Q: A tryptophan sits in a loop at the binding site of this target, a DUF4123 domain-containing protein from Pseudomonas umsongensis. How does an 86-residue minibinder meet that surface?

Target: MLELPPLPDDLPWSLSAYLLLDGVSAANLAHRLHRWDNPVYCLYQGTRWHELADISPCLVTLKGAGDSLLAYFQEHAALEWGYLLFSEADALTLCKHWRRLLSVEQAEGVEVMPRIADPAVMHQLFHLAAQDNSARWFGPVAHVCLPDGVAGIWRQHTRLDHARAESQAYRLTDQELTALGEVEFRT

Starting binder: RRREPRSLEELLDFLASLDHHFAKIIKFLAGDSDVEVISSDRDRRRIRVLIMFQNDGGDRKWVTLLFYRGSGRRFRLVFIQIRSDD

Structure prediction before any mutation:
């Protein structure tokens, strides 16, 4: 596990900033978050997954680049607890977007639950969407910044302003399935 | 190489050896169903487990877990695939 450098200096802090954190990867995440007064949405609440709320991914609103919770996240970036999101949209809009992505269709009668707060998983999906000039996975999110604790770097992806909107229920493409099946943690 | 899990108890023990939260997810998905591990595939970098859940009514649900080895040699769950009978 490599120590990560400081956050890139080209991040769009003029937009609202958020963390999406993995309740499974960050032990006692919900308890730890009580140390800060940042607004938090538990994604499993209000869904069929509500019984798993204690391991839910959490969407956290940041106060800006100087936020002490952000500093705490950076201190542990190599553990890949989650990733940064930048958007013009508010927290509720983002929460609704990520709740839709908790479960996606692979084929009729086949459901997949991608680990949407996992930086390694989502790096692959954001990368493909950005290459295809698609709002897929991004939704209302303009920019993401994800730690890669294996490579010791920050990865960034940007949704283009004219990216195609996702108009139907999410259905995984063969390319996405291949990328998810070949997610590797670089040594 | 470790022996593949064949029962719910062995599966939960295996998952707990990775991270206790995975066992919680599987227990939630299983509900009251009987659990059978159908197959397990493992190499240095990944583990793939196919599980069948069957309730008292005979309805079946097929669940595939895919794990990848991250930094620090810990396996991380990448996705869960669920196929319902009918």
């Amino acid at each position: 596990m490599l120590e990560l450098p400081p956050l890139p200096d080209d991040l769009p802090w003029s937009l609202s900033a958020y963390l999406l954190l993995d309740g499974v990867s960050a032990a006692n995440l919900a308890h730890r978050l009580h140390r800060w007064d940042n607004p938090v949405y538990c994604l499993y609440q209000g869904t069929r997954w509500h019984e798993l709320a204690d391991i839910s991914p959490c969407l956290v609103t940041l106060k800006g680049a100087g936020d002490s919770l952000l500093a705490y996240f950076q201190e542990h970036a190599a553990l890949e607890w989650g990733y940064l999101l930048f958007s013009e949209a508010d927290a509720l809009t983002l929460c609704k977007h990520w709740r839709r992505l908790l479960s996606v269709e692979q084929a009729e009668g086949v459901e997949v639950m991608p680990r949407i707060a996992d930086p390694a998983v989502m790096h692959q999906l954001f990368h493909l969407a950005a290459q295809d000039n698609s709002a897929r996975w991004f939704g209302p999110v303009a920019h993401v910044c994800l730690p890669d604790g294996v490579a010791g770097i920050w990865r960034q992806h940007t949704r283009l302003d004219h990216a195609r909107a996702e108009s139907q229920a999410y259905r995984l493409t063969d390319q996405e399935l291949t990328a998810l099946g070949e997610v590797e943690f670089r040594t | 190489r470790r022996r593949e899990p064949r029962s719910l108890e062995e599966l939960l023990d295996f998952l707990a050896s990775l991270d206790h939260h995975f066992a919680k997810i599987i227990k939630f998905l299983a509900g009251d169903s009987d659990v059978e591990v159908i197959s397990s595939d493992r190499d240095r970098r990944r583990i793939r487990v196919l599980i069948m859940f069957q309730n008292d009514g005979g309805d079946r649900k097929w669940v595939t877990l895919l794990f990848y080895r991250g930094s620090g040699r810990r396996f991380r769950l990448v996705f869960i695939q669920i196929r319902s009978d009918d």

A: Every structure and binding effect here is computed, and none is measured. The binder's second helix lies against that tryptophan, the target's Trp49, and nearby Val24, Leu52 and Ile55. Its fourth strand pairs with the target's backbone at Glu111, Met113 and Arg115. Each variant is compared with the incumbent, the best design so far.

Q: The binder's Arg76 forms salt bridges with the target's Glu80 and Asp118. What does R76L do?

A: It is predicted to weaken binding sharply, and no reliable bound arrangement emerges. Leucine cannot pair with these acids, which probably need a positive partner.

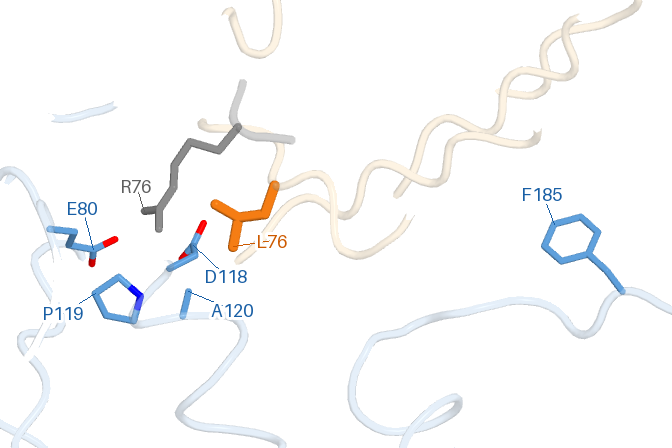
R76L near the target's Glu80 and Asp118, with the old side chain gray, the new one orange and target residues blue. Here and below, any dashes link polar atoms that lie close in one sampled model; the text goes by what most predictions agree on, which may be fewer bonds.

Q: The binder's Gln81 hydrogen-bonds to the target's Gln106 and rests against Val110 and Val112. What about Q81K?

A: This replacement is predicted to strengthen binding, and the variant becomes the incumbent. Lysine keeps those contacts and adds a salt bridge to the target's Glu182. Its long stem can cover the valines while its charged tip reaches the acid, which likely explains the gain.

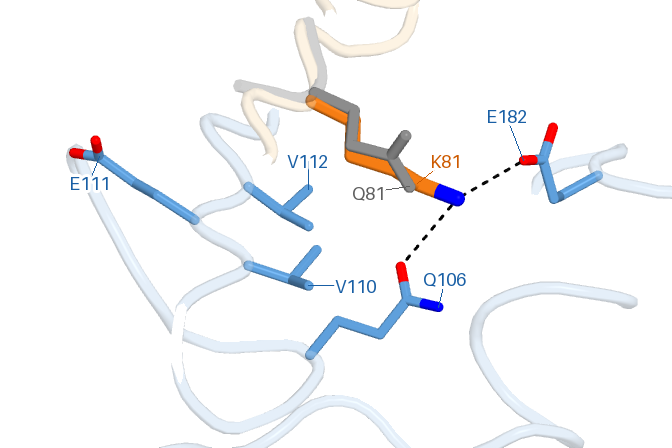
Q81K with the target's Gln106, Val110, Val112 and Glu182.

Q: The binder's Leu77 lies against the target's Arg115. How does L77E fare?

A: Binding is predicted to weaken greatly. Glutamate stays against Arg115 and even forms a salt bridge, while the binder's Phe22 and Asp41 lose touch with the target's Val24 and Phe185, respectively. Perhaps the new charge pair cannot repay the loss of leucine's nonpolar surface.

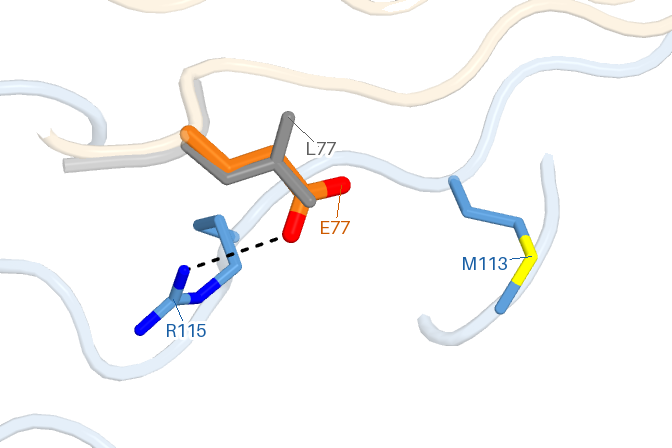
L77E beside the target's Met113 and Arg115.

Q: The binder's Ile80 meets the target's Met113 through both backbone hydrogen bonding and side-chain contact. What follows from I80S?

A: A large weakening is predicted, with no dependable placement of the binder. Serine has the same backbone groups, so the likely loss is isoleucine's branched, nonpolar side chain, which covers methionine and favors a strand.

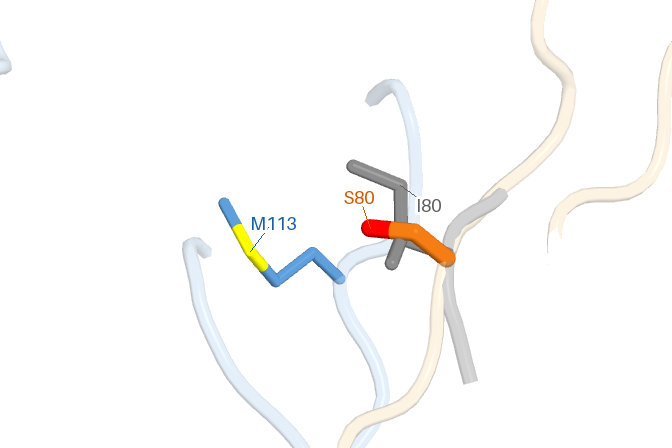
I80S beside the target's Met113.

Q: The binder's Tyr68 touches the target's Val183 and Glu184 at the start, but has no lasting contact in the incumbent. And Y68R?

A: The variant is predicted to strengthen binding and takes over as incumbent, carrying Q81K with it. Arginine hydrogen-bonds to the backbone of the target's Ala179 and Leu180 and leans on Leu180. Its reach and positive charge plausibly suit the carbonyls at this helix end. The binder's Arg76 also shifts, trading its salt bridge with the target's Glu80 for a bond to the Leu79 backbone.

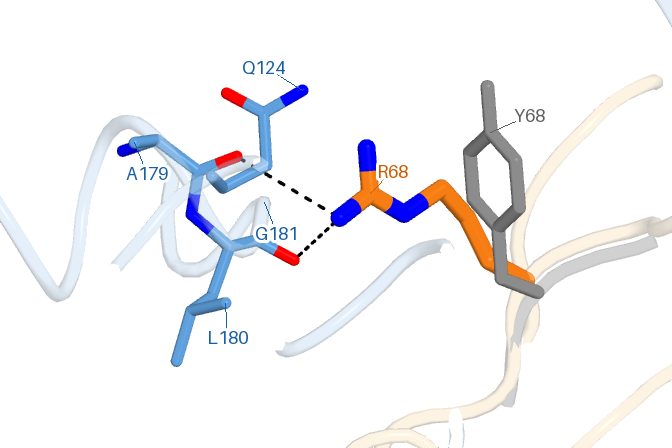
Y68R near the target's Ala179, Leu180 and Gly181.

Q: In the helix, the binder's His21 sits against the target's Val24 and Ile55. What comes of H21F?

A: Predicted binding is about the same, so the incumbent stays. Phenylalanine touches the same residues, suggesting that histidine's polar atoms are dispensable.

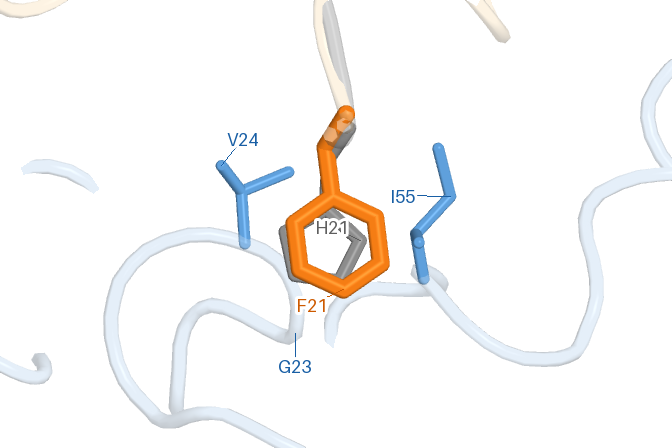
H21F with the target's Val24 and Ile55.

Q: The binder's Phe79 contacts the target's Val112, Leu180 and Glu182. What is the effect of F79K?

A: It is predicted to weaken binding. Lysine still reaches Val112 and Leu180 but leaves Glu182, and the binder's Arg46 and Arg68 lose their holds on the target's Gly181 and Leu180, respectively. A broad ring probably fills this largely nonpolar space better than a thin, charged chain.

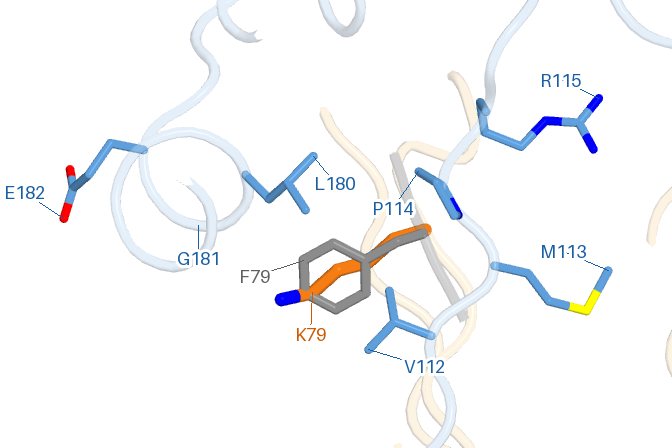
F79K among the target's Val112, Leu180 and Glu182.

Q: Back at the binder's His21, next to the target's Val24 and Ile55, how does H21L compare?

A: No real change in binding is predicted, and histidine remains. Leucine preserves the same contacts, so a ring seems unnecessary here.

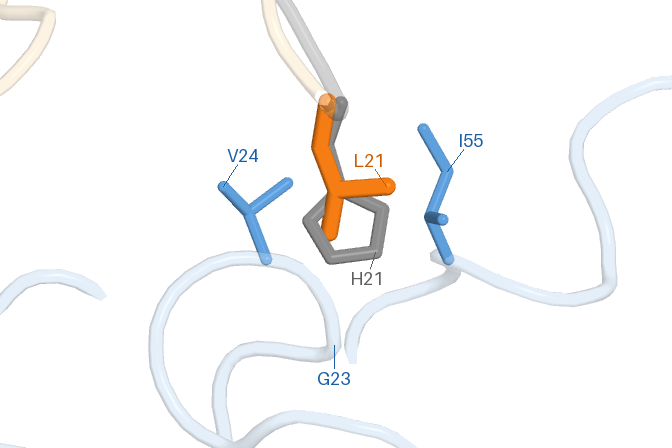
H21L with the target's Val24 and Ile55.

Q: The binder's Ile25 nestles against the target's Ile55. What happens with I25T?

A: The prediction leaves binding roughly level, and the incumbent stands. The smaller threonine only grazes the target's Leu52 and Ile55, hinting that the original contact contributes little. Elsewhere, the binder's Arg68 releases the target's Leu180, while Arg76 regains its salt bridge with the target's Glu80.

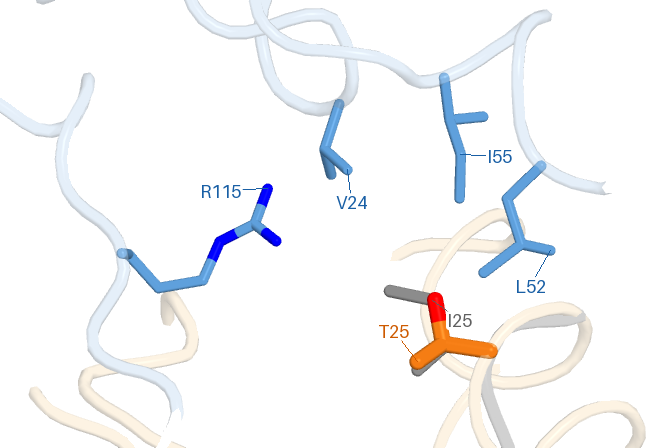
I25T near the target's Leu52 and Ile55.

Q: The binder's Arg83 lies along the target's Val110. What about R83Q?

A: This is predicted neither to strengthen nor to weaken binding appreciably, and it is not kept. Glutamine also meets Val110, so the contact probably needs no charge. The binder's Arg68 loses its contacts with the target's Ala179 and Leu180, at no evident cost.

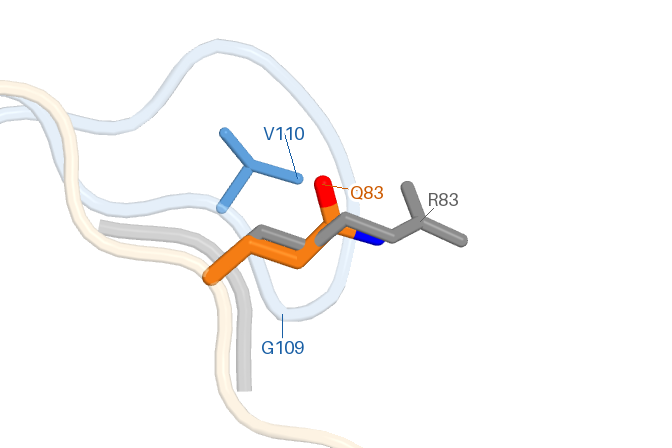
R83Q beside the target's Gly109 and Val110.

Q: In a loop, the binder's Asp43 just brushes the target's Phe185 and Arg186. What does D43H bring?

A: Binding is expected to stay much as it is, and aspartate stays too. Histidine finds no persistent partner, as might be expected at the interface's rim. The binder's Arg68 leaves the target's helix end and joins Arg76 in salt bridges to the target's Glu80 and Asp118 patch, so its benefit may not depend on one arrangement.

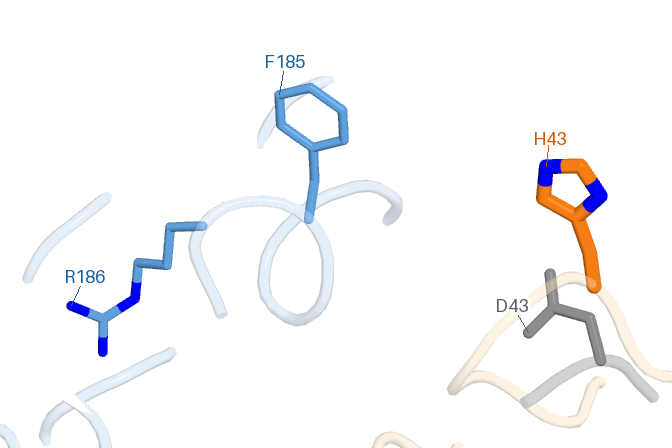
D43H near the target's Phe185 and Arg186.

Q: Another binder loop residue, Asp19, skims the target's Val24. How does D19E turn out?

A: Predicted binding is essentially unchanged, leaving the incumbent in place. The longer glutamate settles against Val24, and the binder's Arg46 against the target's Gly181, but these additions appear too minor to matter.

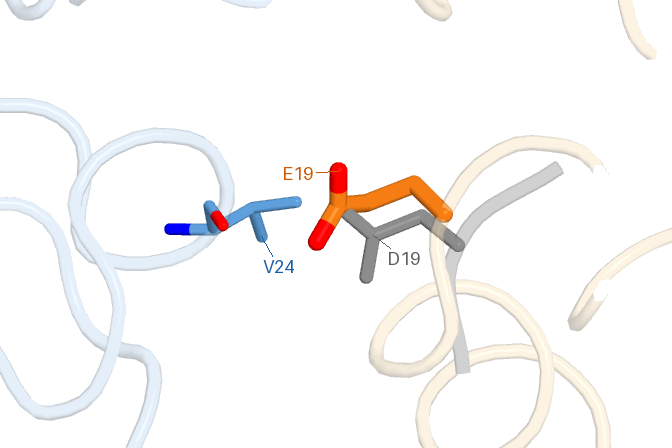
D19E beside the target's Val24.

Q: The binder's Lys81 bonds to the target's Gln106, pairs with Glu182 and covers Val110 and Val112. What does K81Y do?

A: This replacement is predicted to weaken binding severely. Tyrosine keeps the valine contacts but loses the hydrogen bond and salt bridge, and the binder's grip around the target's Ala179 and Gly181 loosens. Glutamine and lysine both reach Gln106, so a flexible chain with a polar tip seems to fit where a rigid ring does not.

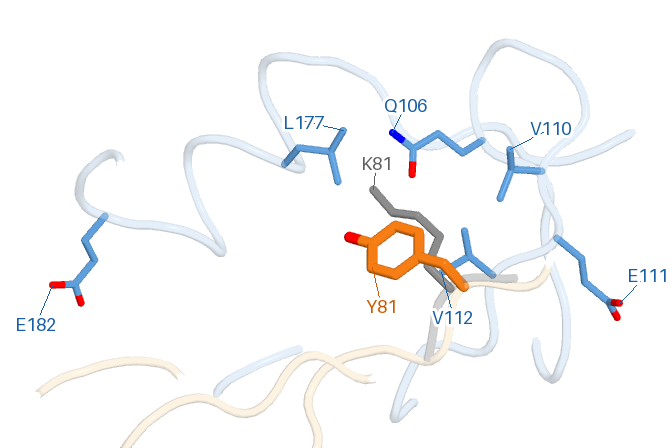
K81Y with the target's Gln106, Val110, Val112 and Glu182.

Q: The binder's Arg76 now hydrogen-bonds to the backbone of the target's Leu79 and Glu80 and pairs with Asp118. What about R76K?

A: Little difference in binding is predicted, so arginine is retained. Lysine gives up the backbone bonds but forms salt bridges with Glu80 and Asp118. Taken with the leucine variant, this suggests that positive charge is the key property.

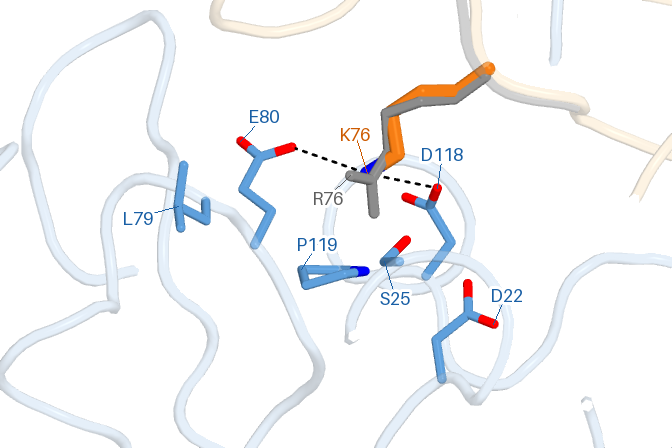
R76K with the target's Leu79, Glu80 and Asp118.

Q: The binder's Lys24 rests against the target's Leu52 and forms a salt bridge with Asp54. What results from K24Y?

A: Predicted binding holds about steady, and the incumbent is unchanged. Tyrosine hydrogen-bonds to the target's Asp54 and the Glu51 backbone, and lies against Leu52, Asp54 and Ile55. These contacts may simply offset the lost salt bridge.

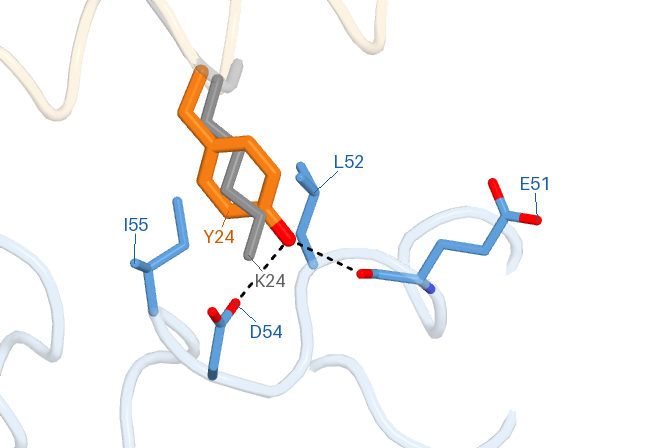
K24Y among the target's Glu51, Leu52, Asp54 and Ile55.

Q: Which design is best overall?

A: The one carrying Q81K and Y68R. It is predicted to bind far more strongly than the start, with a confidently modelled interface.

Final binder: RRREPRSLEELLDFLASLDHHFAKIIKFLAGDSDVEVISSDRDRRRIRVLIMFQNDGGDRKWVTLLFRRGSGRRFRLVFIKIRSDD

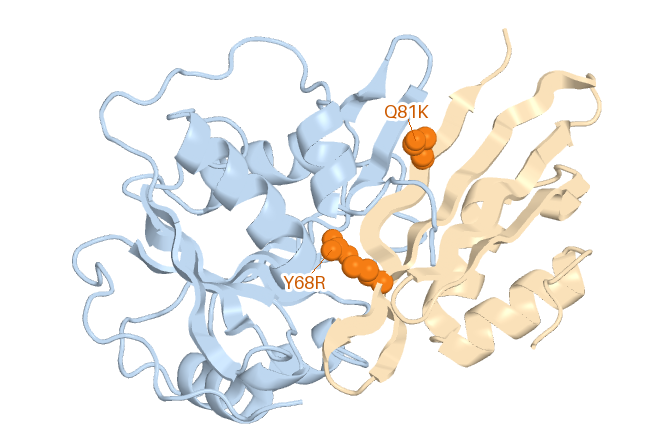
The whole final complex, with the target pale blue, the binder pale orange and the side chains changed by Q81K and Y68R as orange spheres.

Q: What does this target want from a binder?

A: The predictions favor a strand paired with the target's backbone from Gly109 to Arg115, with its side chains closely matched to their neighbors. Binder position 76 wants arginine or lysine for the target's Glu80 and Asp118. Positions 77, 79 and 80 favor substantial nonpolar side chains: leucine against the target's Arg115, phenylalanine by Val112 and Leu180, and isoleucine against Met113. Binder position 81 does best with lysine, reaching the target's Gln106 and Glu182, and position 68 prefers arginine to tyrosine near the target's Ala179 and Leu180.

Binder positions 19, 21, 24, 25, 43 and 83 tolerate the replacements tried without a predicted gain, while the binder's Phe28, against the target's Trp49, is untested. The predictions argue against removing the charge at binder position 76, putting charged or small polar residues in place of the nonpolar ones at 77, 79 and 80, or placing tyrosine at 81. A new salt bridge is not enough when it costs a well-fitted nonpolar side chain.